A binder must offset the cost of stripping water from its target, which is difficult where hydrophobic and charged groups lie side by side. The site considered here, on a cytochrome P460 domain-containing protein from Rhodobacterales, posed this problem by mixing phenylalanine, leucine and proline with acidic and basic residues.

Target sequence: MIRTIIAASAVICIAGTAHAADTCVIKGDHWDLDDAGVAALYNCMSARMVTGYTKGDDPVAPVYRDWTQTATRAAVAGAHGERFLLTFANDIAAPEYLKFASEGVEIPVGGVLAKESIKIGKEGKARIGPLFIMTKVGLDDAPDTGGWLYSGVQPNGKPLKFKQAFCHDCHVGWESQDALAYPLEEVRVSATQ

Starting minibinder sequence: QEVIEFTADTFSDDDFDKFSAQRFELLDLIEKASGEEKKKLKEEYRQFMSEFYDAFEEWNAQQ

The predicted pose of the binder on its target:
């Protein structure tokens, strides 16, 4: 049974496969959402993200959900503008990524990371954010960004436009770990075993 | 301290450079601050990041 609860004071939209419910809503500060609240938000939003990202021709969009999920759940971060973020790593990237090492890290060429994002807007209304993508292409092809090519997919499936330096200027802060901004420690898959 | 505002209506490639410069400036101020000033600056940083990404995403959608 699918029930859509639409109320000005509604805490969370329900449920199951909500019919293409127009909004998923949270109540209160998104920084204070507990694990169950984050799970409910993600259950409400999950199918829409894939549907949106696959409207275009991006080759990562239809496949990244089959990759290795790097955290037990999405988590909100100051980076990427206070979005809830969840990163998937393909078979090439995952073995090295999942070590969560702080130094001596090198993702092999062909490693790809895809990061889903969800923005909480006015009145607690959730929106799909971009899919952010990092592809290890190697120093010969991307010398200025540590061998990383940054790309993204808008919620409407169109390519996300930005300068490479915009992404790398933040990610270079993790240069010792191959520019990888790991999930918060408390949600890492190895930390929750 | 000067806060740069971003809107989708006026967004351009130059805004990526302005964002980077302002971000580093805010992070430097936060590092040097303490107590309630640090807490206030961290909130300003959160708002700054959120406003940029909103404008950036909206600008992208207008393409």
């Amino acid at each position: 049974m699918i029930r859509t609860i639409i109320a000005a004071s509604a805490v969370i939209c329900i449920a199951g496969t909500a019919h293409a419910a127009d909004t998923c809503v949270i109540k209160g500060d998104h920084w204070d959402l507990d694990d169950a609240g984050v799970a409910a938000l993600y259950n409400c939003m999950s199918a829409r993200m894939v549907t949106g990202y696959t409207k275009g021709d991006d080759p990562v969009a239809p496949v990244y959900r089959d990759w290795t999920q790097t955290a037990t759940r999405a988590a909100v971060a100051g980076a990427h503008g206070e979005r809830f973020l969840l990163t998937f790593a393909n078979d090439i990237a995952a073995p090295e990524y999942l070590k969560f090492a702080s130094e001596g890290v090198e993702i092999p060429v062909g490693g790809v990371l895809a990061k889903e994002s969800i923005k909480i807007g006015k009145e607690g209304k959730a929106r799909i954010g971009p899919l952010f993508i990092m592809t290890k292409v190697g120093l010969d092809d991307a010398p200025d960004t540590g061998g990383w090519l940054y790309s993204g997919v808008q919620p409407n499936g169109k390519p996300l436009k930005f300068k490479q330096a915009f992404c790398h200027d933040c990610h270079v802060g993790w240069e010792s770990q191959d520019a990888l901004a790991y999930p918060l420690e408390e949600v890492r898959v190895s930390a929750t075993q | 301290q000067e806060v740069i505002e971003f809107t989708a209506d006026t967004f351009s490639d130059d805004d990526f450079d302005k964002f980077s410069a302002q971000r580093f400036e805010l992070l430097d101020l936060i590092e040097k601050a303490s107590g309630e000033e640090k807490k206030k600056l961290k909130e300003e940083y959160r708002q700054f990041m959120s406003e940029f990404y909103d404008a950036f995403e909206e600008w992208n959608a207008q393409q």

The 63-residue binder met the site with two helices, and any residue number above 63 belongs to the target. All structures and binding effects described here came from computation rather than measurement.

## Mutant 1: E57I

Glu57, in the binder's second helix, formed a salt bridge with target Arg83 and rested against Pro130. Binding was evaluated for E57I, which was predicted to help. Isoleucine kept the proline contact without the salt bridge, while binder Arg46 lost contact with target Trp31. A nonpolar side chain probably cost less to bury beside the proline ring than a carboxylate. This mutant became the current lead.

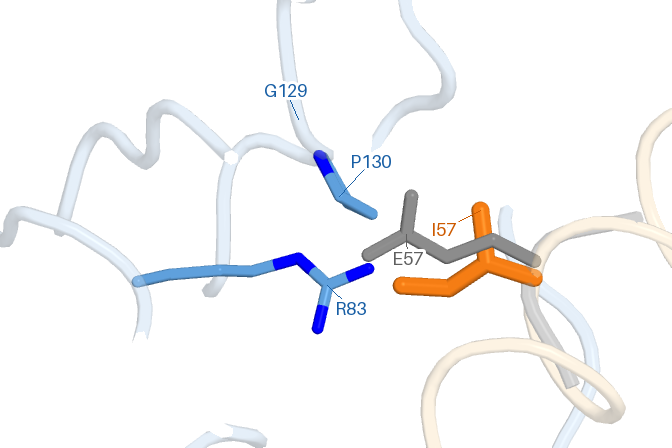
E57I near target Arg83, Gly129 and Pro130, with the old side chain in gray, the new one in orange and target residues in blue. These views use one predicted model apiece and draw its polar contacts as dashes; the discussion ignores those that don't recur across predictions.

## Mutant 2: F24L

Phe24, in the binder's first helix, lay against target Asp169. The computed effect of F24L on binding was neutral. Leucine made no lasting contact with the target, suggesting that the ring's contact had contributed little. The substitution was not kept.

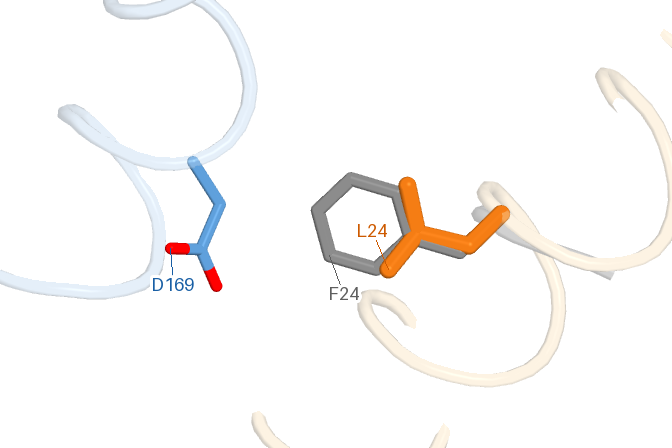
F24L beside target Asp169.

## Mutant 3: D13M/R23H

In the first helix, Asp13 grazed target Lys163, while Arg23 touched Cys170 and hydrogen-bonded to the backbone of Asp169. Predicted binding improved with D13M/R23H. Met13 settled against Lys163, His23 preserved the arginine's interactions, and binder Phe19 and Ser20 gained packing against Cys170 and Asp169, respectively. A closer fit along this helix may explain the gain, though neither substitution could be credited alone. Both joined E57I in the current lead.

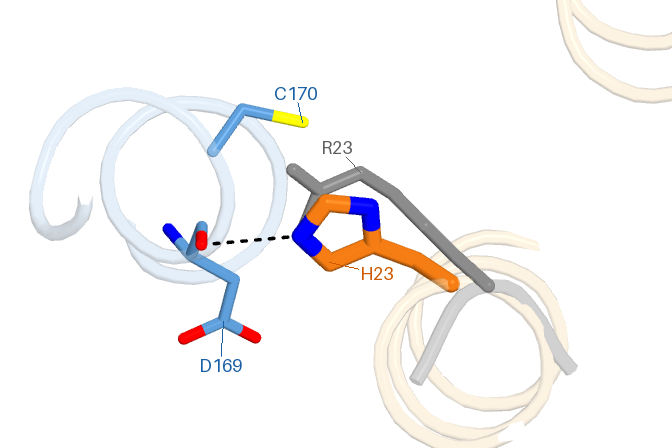
R23H beside target Asp169 and Cys170.

## Mutant 4: S50L

Ser50, in the second helix, hydrogen-bonded to target Lys119. Next to the current lead, the S50L mutant was predicted to bind about equally well. Leucine reached Gly81 and Glu82, but the hydrogen bond disappeared, as did the salt bridges from binder Asp54 to Arg83 and Lys119. New packing apparently balanced the polar losses, and serine was retained.

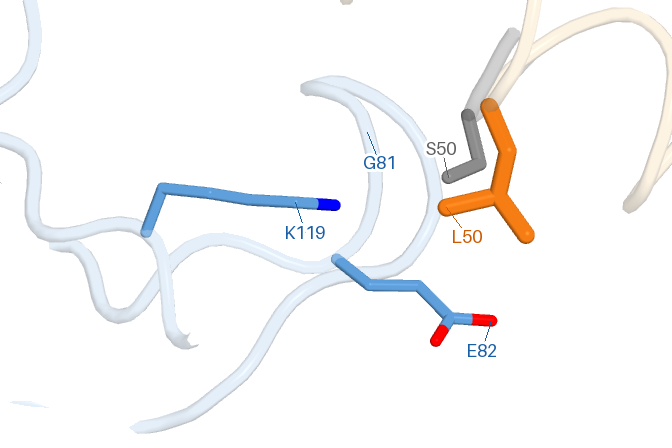
S50L with target Gly81, Glu82 and Lys119.

## Mutant 5: I57E

I57E returned binder Ile57, which rested on target Pro130, to glutamate. This form was expected to grip the target less tightly. The salt bridge to Arg83 returned, binder Asp54 paired with Arg127, and Met49 touched Ala79, but His23 lost its hydrogen bond. The added ion pairs presumably did not repay the cost of desolvating charged groups, so isoleucine stayed.

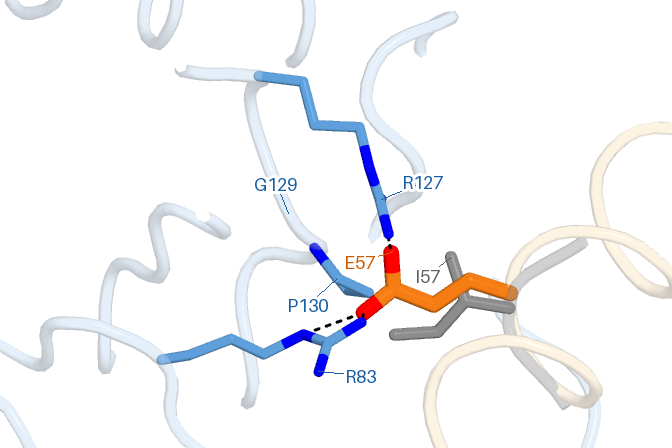
I57E with target Arg83, Arg127, Gly129 and Pro130.

## Mutant 6: F56V

Phe56, in the second helix, sat against target Leu160, Phe162 and Phe166. Binding was modelled for F56V, which hurt it severely. Valine only brushed Lys161, and binder Phe19, Ser20 and Tyr53 also lost packing. It was probably too short to cover this hydrophobic patch, and the current lead stood.

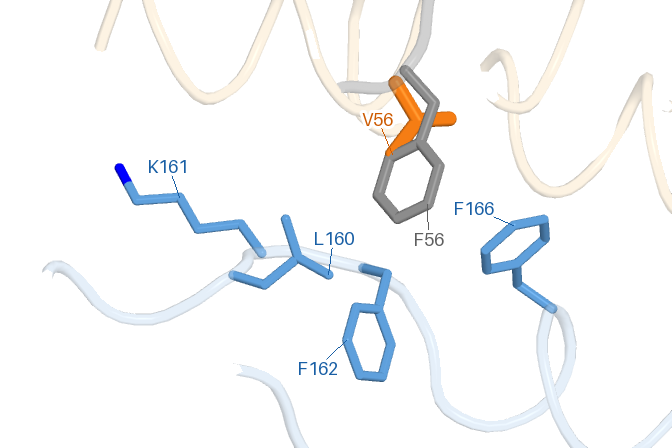
F56V among target Leu160, Lys161, Phe162 and Phe166.

## Mutant 7: F19I

Phe19, in the first helix, contacted target Phe166 and Cys170. When F19I was evaluated, the prediction was strongly unfavorable. Isoleucine still met Phe166 but missed Cys170, and binder Ser20 no longer packed against Asp169. Hydrophobicity alone seemed insufficient without the ring's reach and flat shape, so Phe19 remained.

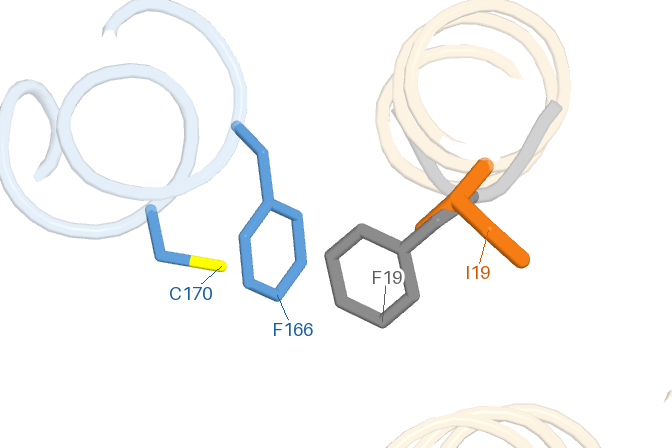
F19I beside target Phe166 and Cys170.

## Mutant 8: H23K

Binder His23 touched target Cys170 and hydrogen-bonded to the Asp169 backbone. Computed binding worsened with H23K. Lysine made the same interactions, but the packing that Phe19 and Ser20 had gained in mutant 3 was lost. Compact histidine may have let the helix sit closer than long, charged lysine or arginine did. Histidine was kept.

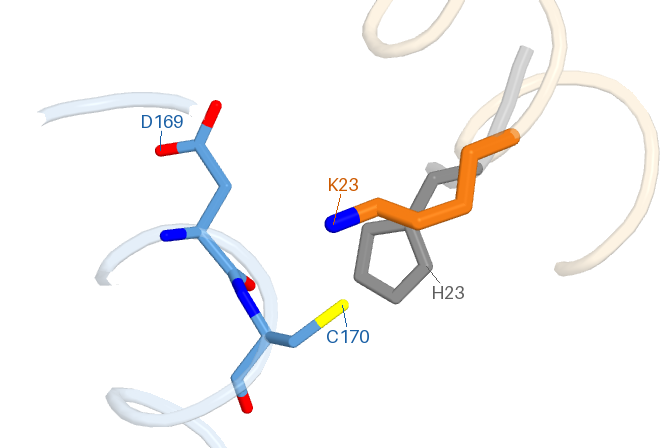
H23K beside target Asp169 and Cys170.

## Mutant 9: W59G

Trp59, near the end of the second helix, lay against target Lys161. Compared with the current lead, the W59G mutant was predicted to bind far worse. Glycine made no stable contact, binder Asp17 and Ser20 lost packing, and Asn60 lost its backbone hydrogen bond to Gln154, although Ile57 reached Leu160. Besides removing a broad packing surface, glycine may have loosened the helix. The mutant was set aside.

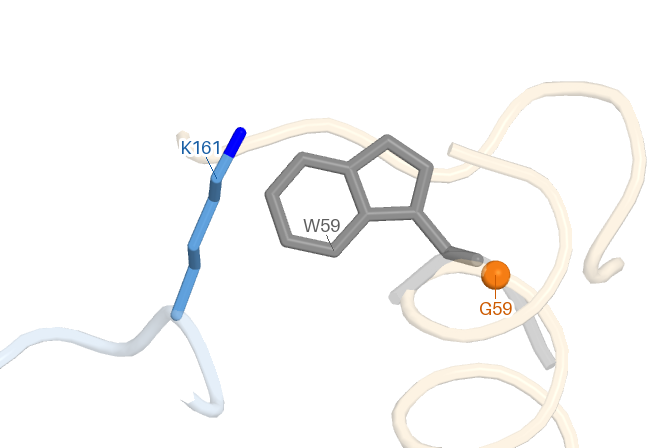
W59G beside target Lys161.

## Mutant 10: H23F/N60E

Binder His23 engaged target Asp169 and Cys170. Asn60, in the second helix, nestled among Gln154, Leu160 and Lys161, hydrogen-bonding to the Lys161 backbone and, through its own backbone, to Gln154. The H23F/N60E form was expected to grip the target far less tightly. No reliable bound structure emerged, so contacts could not explain the loss or assign it to either substitution. Neither was kept.

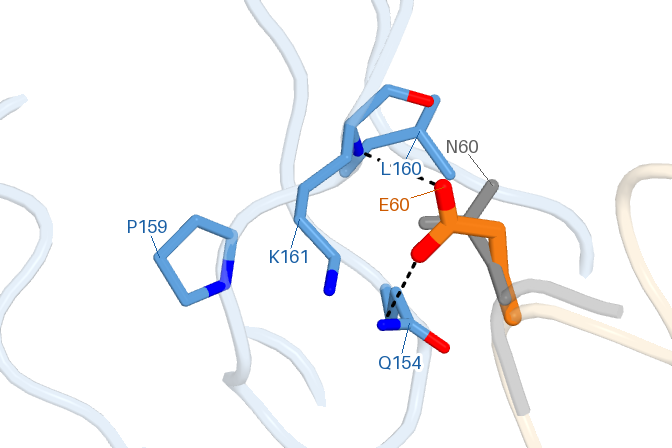
N60E with target Gln154, Pro159, Leu160 and Lys161.

## Mutant 11: F16Y/N60E

Phe16, in the first helix, contacted target Phe162, Lys163 and Phe166, while Asn60 held the loop around Lys161. Binding was computed for F16Y/N60E, which hurt it greatly. Again the binder could not be placed with confidence. The shared N60E was a plausible cause, since glutamate cannot donate hydrogen bonds as asparagine's amide can, but it was never tested alone. The current lead was unchanged.

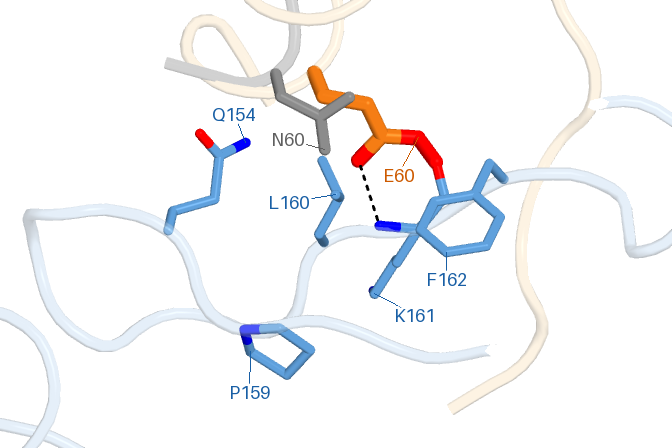
N60E with target Gln154, Pro159, Leu160, Lys161 and Phe162.

## Mutant 12: F24K/I57W

Binder Phe24 touched target Asp169, and Ile57 touched Pro130. The predicted effect of F24K/I57W was highly unfavorable. Lys24 found no steady partner, whereas Trp57 spread across Arg83, Pro130, Phe132 and Leu160, and Gln63 reached Lys161. Meanwhile, Phe19, Ser20 and His23 lost interactions with Asp169 or Cys170. The bulky indole may have tilted the first helix away, although the lysine could also have been responsible. Both substitutions were dropped.

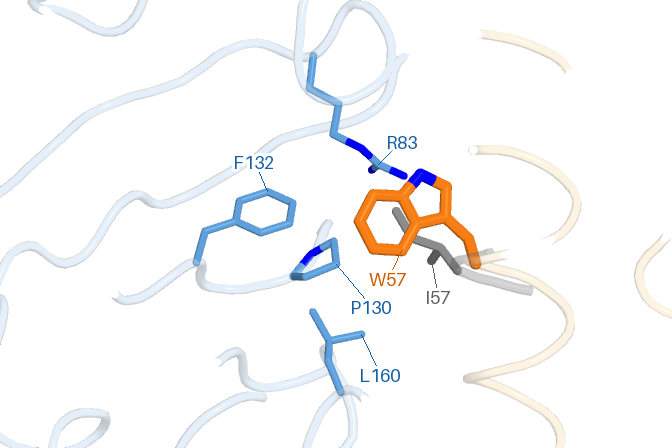
I57W among target Arg83, Pro130, Phe132 and Leu160.

## Mutant 13: F52S/D54E

In the second helix, Phe52 leaned on target Phe166, and Asp54 formed salt bridges with Arg83 and Lys119. Modelled binding worsened sharply with F52S/D54E. Glu54 kept those bridges and added Arg127, and Gln63 met Lys161, but Ser52 had no persistent contact, and Met13, Phe19 and His23 lost interactions. Removing the ring probably outweighed the added ion pairing, though the substitutions were not separated. The current lead was retained.

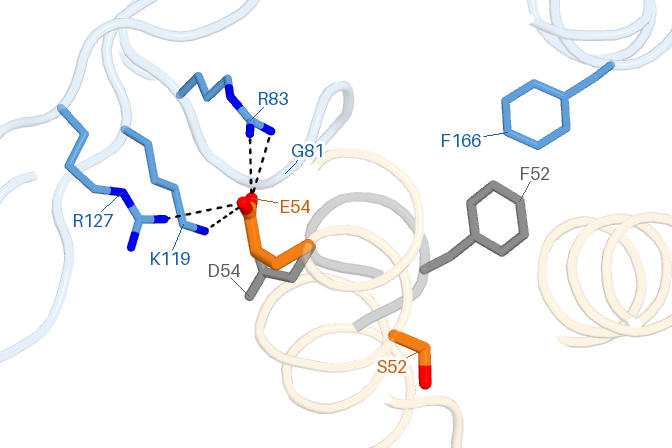
F52S/D54E with target Gly81, Arg83, Lys119, Arg127 and Phe166.

## Mutant 14: F56L/N60I

Binder Phe56 covered target Leu160, Phe162 and Phe166, beside the hydrogen bonds from Asn60 to Gln154 and Lys161. Relative to the current lead, F56L/N60I was predicted to bind much worse. The complex was too uncertain for its contacts to be read. Loss of the aromatic ring, the amide or both could have been responsible, and the pair was discarded.

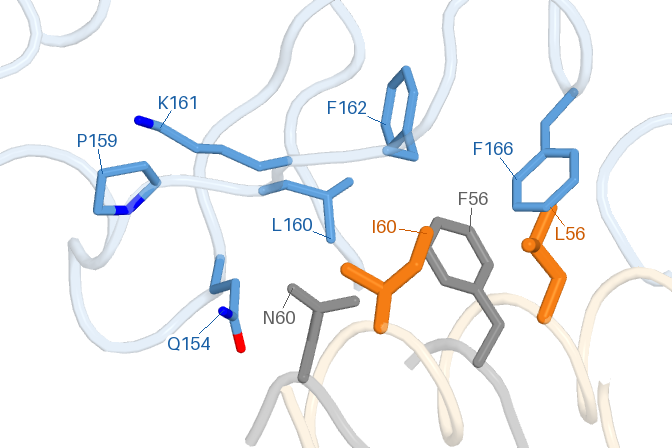
F56L/N60I with target Gln154, Pro159, Leu160, Lys161, Phe162 and Phe166.

## Mutant 15: Y45F/F52W

In the second helix, Tyr45 skimmed target Cys170, and Phe52 contacted Phe166. The Y45F/F52W form was expected to hold the target far less tightly. Phe45 had no stable contact and Trp52 still met Phe166, but Asp17, Ser20 and His23 lost interactions. The larger ring may have displaced the first helix, although a role for the missing tyrosine hydroxyl could not be excluded. Neither substitution was adopted.

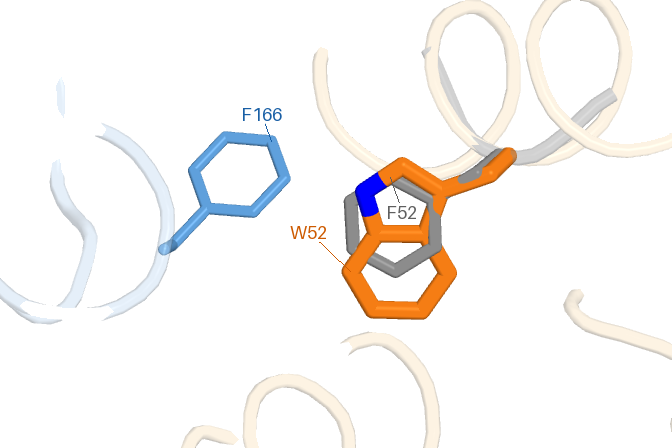
F52W beside target Phe166.

## The design and its interface

The best design overall was mutant 3, which carried D13M/R23H/E57I and was predicted to bind far better than the starting sequence, with a confidently modelled interface.

Final sequence: QEVIEFTADTFSMDDFDKFSAQHFELLDLIEKASGEEKKKLKEEYRQFMSEFYDAFIEWNAQQ

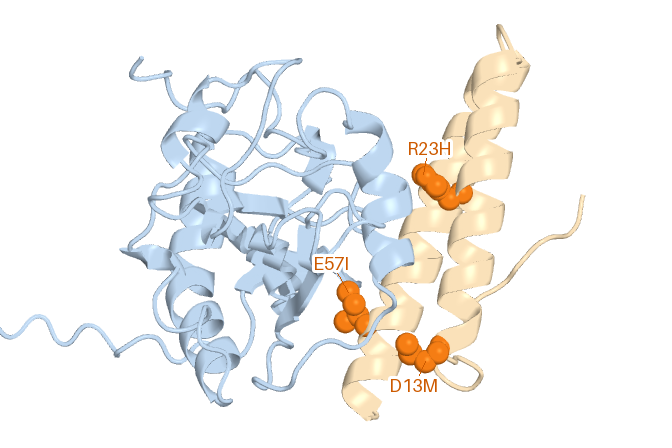
The final complex, with the target in pale blue, the binder in pale orange and the D13M/R23H/E57I side chains as orange spheres.

The predictions favored an aromatic core, with binder Phe16, Phe19, Phe52, Tyr53 and Phe56 gathered around target Phe166, and Trp59 against Lys161. Single substitutions supported this most directly at positions 19, 56 and 59. Around that core, the preferred binder placed a medium-sized nonpolar isoleucine at 57 against Pro130 and a compact, hydrogen-bonding histidine at 23, accompanied by methionine at 13. It retained the amide of Asn60 at the target loop, along with salt bridges from Asp17, Arg46 and Asp54. Positions 24 and 50 tolerated leucine without benefit.

The predictions argued against smaller side chains at 19, 56 and 59, lysine at 23 and glutamate at 57. On the weaker evidence of double mutants, they also discouraged replacing Asn60 or Phe52, or placing tryptophan at 57. Overall, they favored keeping both helices seated, particularly the first against target Asp169 and Cys170, over adding salt bridges or bulk at any one position.